The target, a VapC family toxin of a type II toxin-antitoxin system from Burkholderiales: MTGCVYVSLTVVLEFEWVLRGFYELGRADVVRVLKALAGMHGVTLESRDDVLAAIAACEAHKLDFADALHVIRSSRCTGFVTFDKGLVRRAAKAGLNVPVEAA

The starting nanobody: EVQLVESGGGQVETGGSLRLSCQASGSVSTIQEVAWFRQRPGKEREFVATIFFESGGLTYGSSVKGRFTISRDNAKSTVYLQMNSLKPEDTAVYYCYALLYFDSSWGQGTQVTVSS

Folding the sequences together gives this model.
Amino acid sequence: MTGCVYVSLTVVLEFEWVLRGFYELGRADVVRVLKALAGMHGVTLESRDDVLAAIAACEAHKLDFADALHVIRSSRCTGFVTFDKGLVRRAAKAGLNVPVEAA
Amino acid sequence: EVQLVESGGGQVETGGSLRLSCQASGSVSTIQEVAWFRQRPGKEREFVATIFFESGGLTYGSSVKGRFTISRDNAKSTVYLQMNSLKPEDTAVYYCYALLYFDSSWGQGTQVTVSS
């Protein structure tokens, strides 16, 4: 059985960007397509749990998918540091897995 | 389709404990993760905890880490949230969320009130 397709995180991020930017899908439609990707038989996602958590964060609290994913992937660290003050505010409201601080 | 029903909410004093339950029914084999979210008065909904069904991995929101524990009983199709060392800031409606293969499902919520 060699039908498994591996999808890396960089591909997931580019896919989301293309859906949102090039095809101009709204947030709800982008989230729906990402759910379909995550549920697709024969697809193995790099860091699948983190992708699932990022999808949930986007659905629950209107975070950008890439932002949510990057913060979620920092789970082994004491925090996440960014120059994006908007992300700091949105992450604090969302209650993500690590504190998000301004650089 | 998956239906989620939360229970176990109520009133408790600061420092106390409660255990929330989220019972799933319907196509429960399609669930990839169950998470708890909460909405505090006047605030946006925020993440509390997740259990990933395939890996068994757990993750927690930064404000509840160390105090809350998420767990699962497969035989009962139920996910629990054990909440210890409760604070007035934990007062909220707690929602159960399930991510399915192509969709998601939310419960109706259960109220938790932590008094001073």

The site is mostly helical. On the target, Lys35, Arg48, Asp49 and Glu59 offer charges, while Ala36, Gly39, Leu52, Ala53, Ala56 and Ala60 offer surface to pack against. The nanobody covers these with its three CDR loops and part of its framework, which also reaches the backbone around target Ala94 and Leu96. Numbering is sequential along each chain, with no antibody scheme.

All structures and binding changes here are computed, reflecting how a model rates each variant's interface, and none is measured. Each candidate makes several replacements in the baseline, the best design so far.

Is F102L+D103N+S104K favourable or unfavourable for binding?

Prediction: Strongly unfavourable. The candidate has no reliable pose, so only the old contacts can guide us. Binder Phe102 lies against target Ala36 and Gly39, Asp103 grazes target Lys35, and Ser104 hydrogen-bonds to target Lys35 and Glu59. A long, positive lysine may fit poorly in that serine's place.

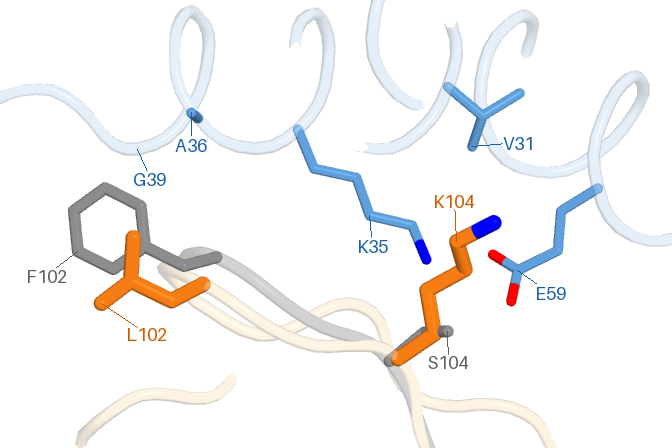
F102L and S104K overlaid on the baseline pose near target Lys35, Ala36 and Glu59, with old side chains gray, new ones orange and target residues blue. These views use one predicted model apiece and draw its polar contacts as dashes; the discussion ignores those that don't recur across predictions.

Is the S55D+Y97S+F102W variant a stronger or weaker binder than the baseline?

Prediction: Much weaker, with no dependable placement. Binder Ser55 hydrogen-bonds to target Asp49, which would probably repel an aspartate. Serine at 97 is likely too short to copy tyrosine's contacts with target Ala56 and Glu59, and tryptophan adds bulk at 102.

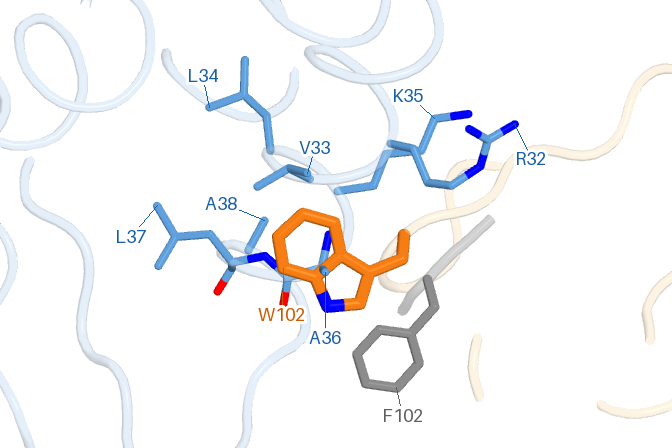
F102W overlaid on the baseline pose near target Lys35 and Ala36.

Is the interaction with the target likely to be reinforced by E54G+L99M+S104I?

Prediction: No, likely badly undermined. The model cannot settle on a complex. Glycine cannot keep binder Glu54's salt bridge to target Arg48, isoleucine lacks Ser104's hydroxyl, and methionine reshapes the side chain resting on target Lys35 and Leu52. Any of these could contribute.

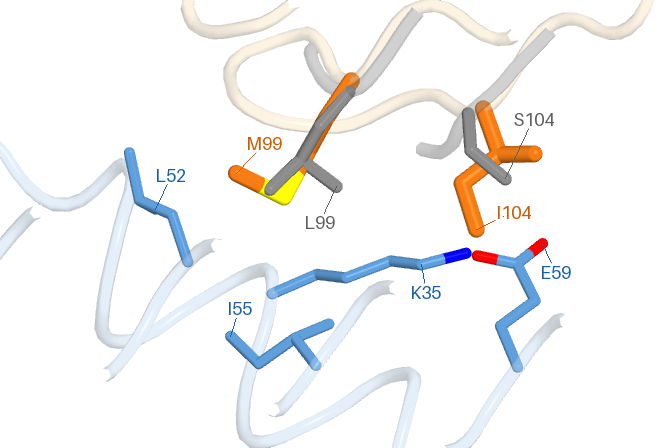
L99M and S104I overlaid on the baseline pose near target Lys35, Leu52 and Glu59.

Does S29D+E33L+F52Y favour or disfavour binding?

Prediction: It favours binding, and this candidate becomes the baseline. Binder Leu33 meets target Leu52 as glutamate did, but a nonpolar partner plausibly suits it better. Binder Tyr52 keeps the old ring's contacts with target Asp49 and Ala53 while leaving Leu52, and position 29 still has no steady partner. In the framework, Phe37 gains target His61 and Lys65 loses its hydrogen bond to the backbone of target Asn97. No single replacement can be given the credit.

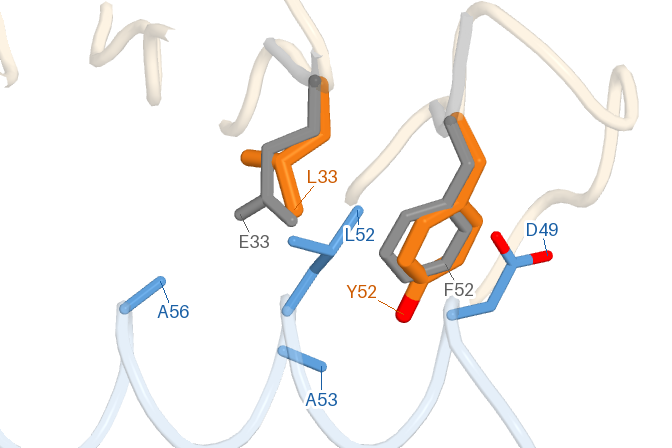
F52Y and E33L beside target Asp49, Leu52 and Ala53.

Does Y52T+L99N+D103R make a stronger or weaker binder than the baseline?

Prediction: Much weaker. Binder Thr52 gains a hydrogen bond to target Asp49 but gives up Ala53. Binder Asn99 still touches target Lys35 but loses Leu52 and Ile55, while Arg103, like the aspartate before it, only brushes that lysine. Framework contacts around target His61 also shift. Lost nonpolar packing may outweigh the new bond.

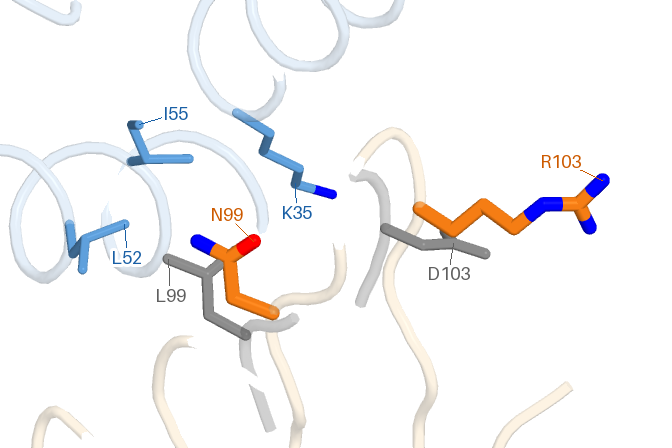
L99N and D103R beside target Lys35, Leu52 and Ile55.

Is E54R+Y101F+F102L likely to reinforce the interaction?

Prediction: No, likely left as is, and the baseline stays. Binder Arg54 trades the salt bridge for packing against target Arg48, despite their like charges. Binder Phe101 loses a backbone hydrogen bond to target Gly39 but touches both it and Ala36, and Leu102 keeps only Ala36. The salt bridge appears dispensable here, unless the other replacements compensate.

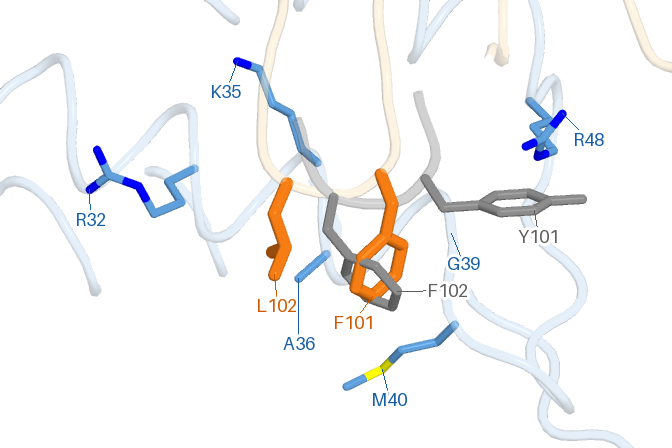
Y101F and F102L near target Ala36, Gly39 and Arg48.

Would F102Y+D103W+S104R be favourable or unfavourable for binding?

Prediction: Very unfavourable, and the pose becomes uncertain. All three side chains grow, along the stretch facing target Lys35, Ala36 and Gly39. Binder Ser104 again gives way, suggesting that its small hydroxyl between target Lys35 and Glu59 is hard to replace.

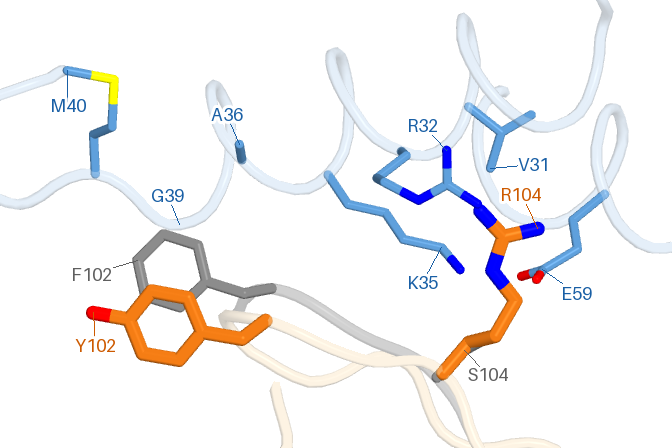
F102Y and S104R overlaid on the baseline pose near target Lys35, Gly39 and Glu59.

Is the Q32D+Y52K+F102G variant stronger or weaker than the baseline?

Prediction: Far weaker. Binder Asp32 turns glutamine's hydrogen bond with target Arg48 into a salt bridge, and binder Thr59 reaches target Asn97. However, binder Lys52 loses target Ala53, and Gly102 scarcely meets the surface phenylalanine covered. The new charge pair apparently cannot make up for removing both rings.

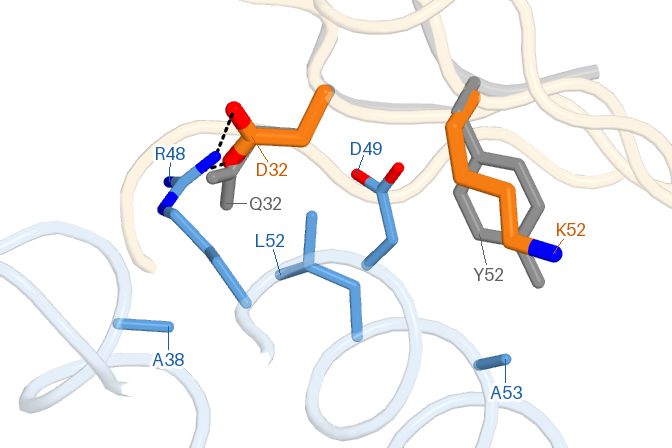
Q32D and Y52K beside target Arg48, Asp49 and Ala53.

Is the interaction likely to be reinforced by L100W+Y101I+F102L?

Prediction: Yes, likely reinforced, and these replacements are carried forward. Binder Trp100 has no lasting target contact, just as leucine had none. Ile101 stays on target Gly39 without the backbone hydrogen bond, and Leu102 leaves target Ala36 and Gly39. Those losses do not explain an improvement, but the unchanged binder Asp103 now forms a salt bridge with target Lys35. Perhaps the reshaped loop presents it better.

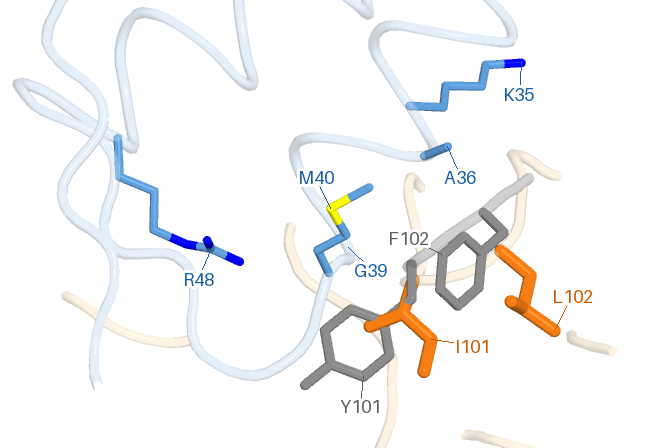
Y101I and F102L near target Lys35, Ala36 and Gly39.

Is L33M+Y52L+D103V favourable or unfavourable for binding?

Prediction: Strongly unfavourable, with no trustworthy pose. Valine cannot maintain binder Asp103's salt bridge to target Lys35. Leucine removes the ring lying over target Asp49 and Ala53, and methionine alters the fit against target Leu52, so the blame may be shared.

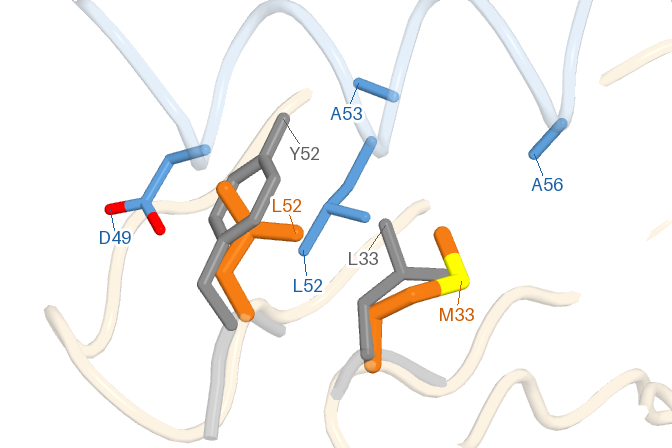
Y52L and L33M beside target Asp49, Leu52 and Ala53.

Does L99R+I101L+D103N bind more strongly or more weakly than the baseline?

Prediction: Far more weakly. The binder's position is unresolved. Arginine puts a positive charge where binder Leu99 nestles against target Lys35, Leu52 and Ile55, and asparagine removes the negative charge paired with that lysine. Both seem more disruptive than leucine replacing isoleucine beside target Gly39.

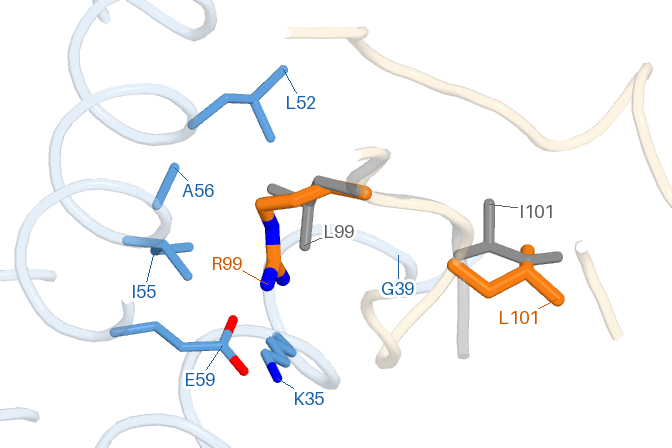
L99R and I101L overlaid on the baseline pose near target Lys35, Gly39, Leu52 and Ile55.

Is E54Y+I101Q+D103W likely to reinforce the interaction with the target?

Prediction: No, likely undermined. The salt bridges to target Arg48 and Lys35 give way to glancing contacts from binder Tyr54 and Trp103, and Gln101 only skims target Gly39. Binder Leu102 reaches target Ala36, apparently too little compensation.

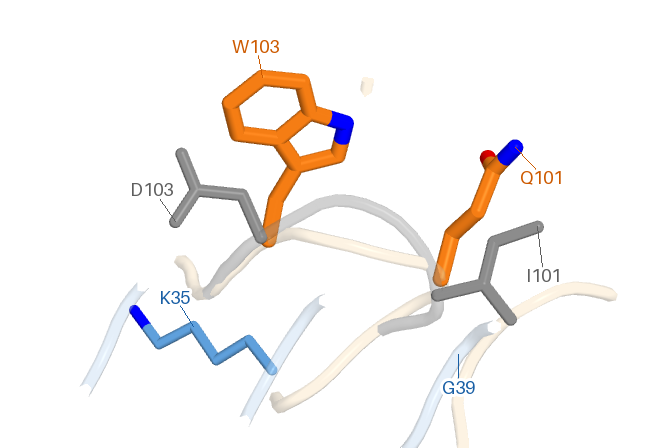
I101Q and D103W beside target Lys35 and Gly39.

Does Y52W+S55G+D103W favour or disfavour binding?

Prediction: It heavily disfavours binding, and no convincing complex emerges. Glycine lacks binder Ser55's hydroxyl for target Asp49, and tryptophan at 52 may crowd target Asp49 and Ala53. D103W removes the charge facing target Lys35, but the previous candidate keeps a pose with it, which casts suspicion on the CDR2 replacements.

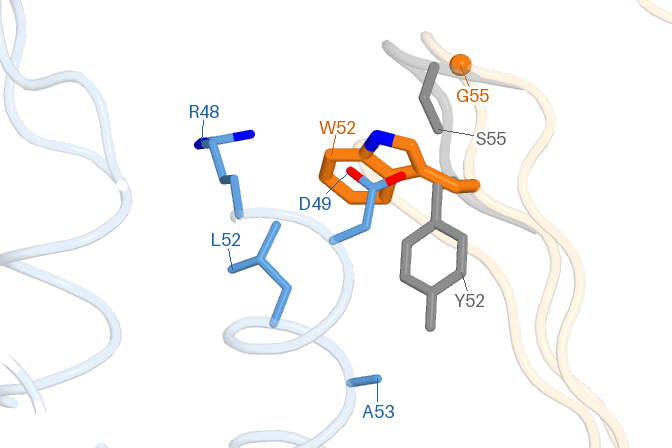
Y52W and S55G beside target Asp49 and Ala53.

Is the Q32K+G57S+W100E variant a stronger or weaker binder than the baseline?

Prediction: Weaker. Binder Lys32 keeps target Leu52 but loses the hydrogen bond to Arg48, a fellow positive charge. Binder Ser57 and Glu100 merely brush target Asp49 and Lys35 respectively, and Asp103's salt bridge disappears. These polar losses may outweigh new packing on target Ala36 and Ala94.

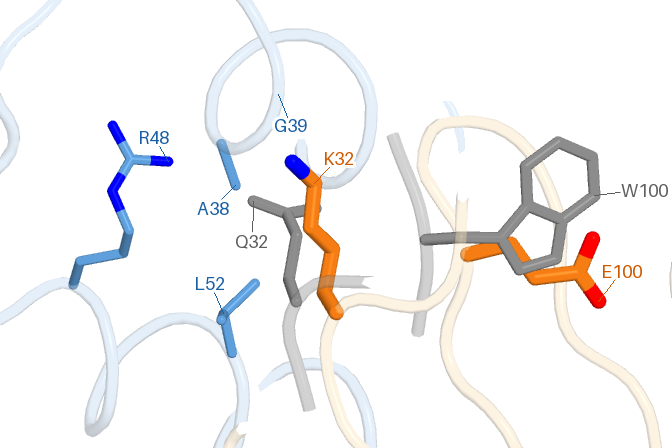
Q32K and W100E near target Gly39, Arg48 and Leu52.

Is the interaction likely to be reinforced by F53I+G57S+I101F?

Prediction: No, likely undermined, though the contacts hardly explain why. Binder position 53 has no steady partner before or after, Phe101 covers target Gly39 as isoleucine did, Ser57 grazes target Asp49, and Leu102 gains target Ala36. G57S recurs from the previous candidate, so the loop may prefer a flexible glycine.

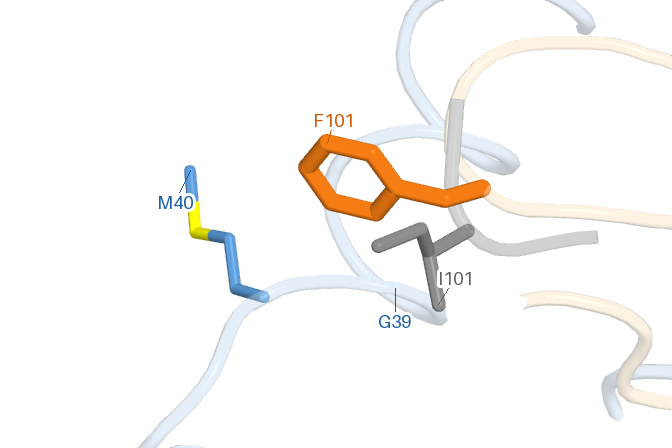
I101F beside target Gly39 and Met40.

Is E54S+Y97L+I101V favourable or unfavourable for binding?

Prediction: Very unfavourable. Binder Leu97 touches target Ala56 and Glu59 but cannot make tyrosine's hydrogen bond to the latter. Target Arg48 loses both binder position 54 and Gln32, which turns to the backbone of target Ala38. Binder Leu99 shifts from target Lys35 to Ala56, while Val101 keeps target Gly39. The missing polar anchors are the likeliest cost.

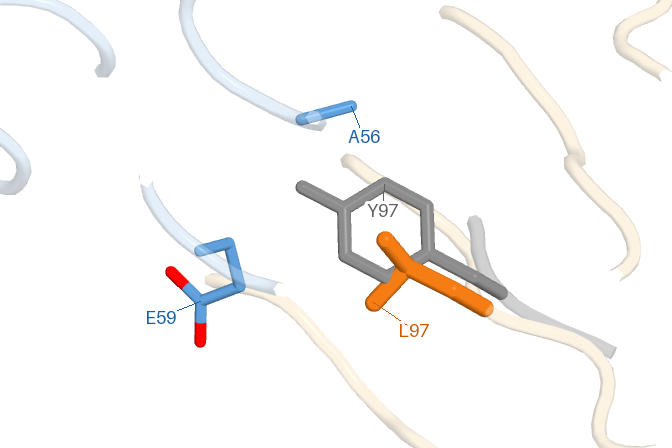
Y97L beside target Ala56 and Glu59.

Does S55N+Y97K+D103V make a stronger or weaker binder than the baseline?

Prediction: Much weaker, without a credible pose. Lysine at binder position 97 could in principle pair with target Glu59, but it gives up the ring on target Ala56. Valine forfeits the salt bridge to target Lys35, and asparagine may be too long for serine's place beside target Asp49.

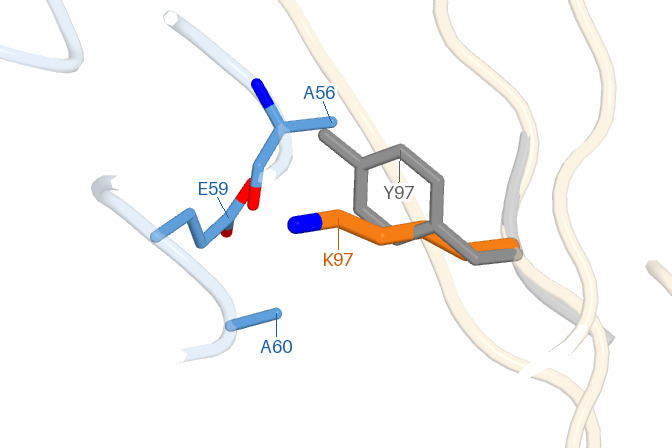
Y97K overlaid on the baseline pose near target Ala56, Glu59 and Ala60.

Is E54I+Y97F+L99I likely to reinforce the interaction?

Prediction: No, likely badly undermined. Binder Phe97 keeps the ring but lacks the hydroxyl for target Glu59. Target Arg48 again loses its salt bridge and its bond to binder Gln32, and packing on target Ala53 and Leu96 slips. Binder Ile99 keeps leucine's partners and adds target Ala56, so lost polar contacts seem the better explanation.

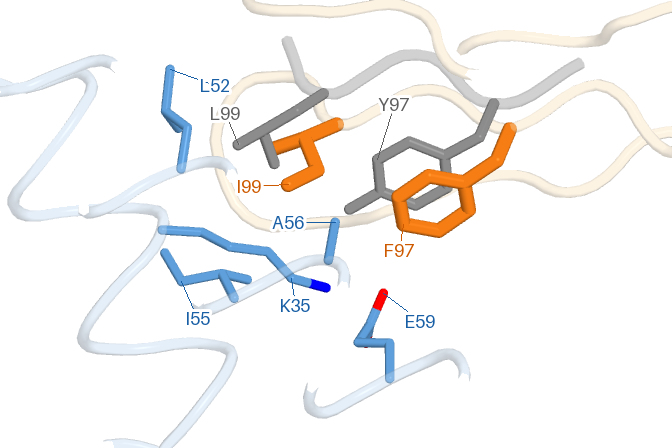
L99I and Y97F beside target Leu52, Ala56 and Glu59.

The best design overall carries S29D+E33L+F52Y and L100W+Y101I+F102L. It has a confidently modelled interface and is predicted to bind far better than the starting nanobody.

Its sequence: EVQLVESGGGQVETGGSLRLSCQASGSVDTIQLVAWFRQRPGKEREFVATIYFESGGLTYGSSVKGRFTISRDNAKSTVYLQMNSLKPEDTAVYYCYALWILDSSWGQGTQVTVSS

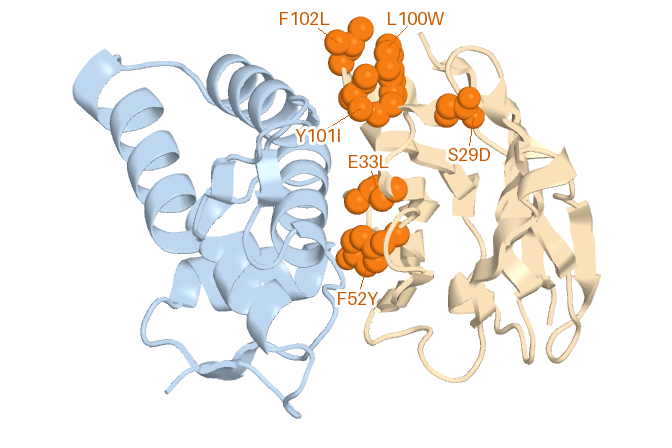
The whole final complex, target pale blue and binder pale orange, with side chains that differ from the start as orange spheres.

What, then, does this target want? Because replacements always come in groups, each preference is an inference. The predictions favour nonpolar binder side chains on the helical face: Leu33 on target Leu52, Leu99 on target Lys35, Leu52 and Ile55, and Ile101 on target Gly39, with Tyr52's ring over target Asp49 and Ala53. The framework supports them, with Phe37 and Trp106 on target Ala60 and backbone bonds from Arg45, Phe47 and Ser62 to target His61, Ala94 and Leu96.

Around that packing, the predictions favour well-placed polar groups on the binder: Tyr97's hydroxyl for target Glu59, Ser104 between target Lys35 and Glu59, Asp103 for target Lys35, Ser55 for target Asp49, and Gln32 for target Arg48. Glu54 also pairs with that arginine, though it appears more negotiable, as do binder positions 101 and 102.

The predictions disfavour replacing either of those serines, removing Tyr97's hydroxyl or Asp103's charge, making position 99 polar, and exchanging Tyr52's ring for something non-aromatic or larger.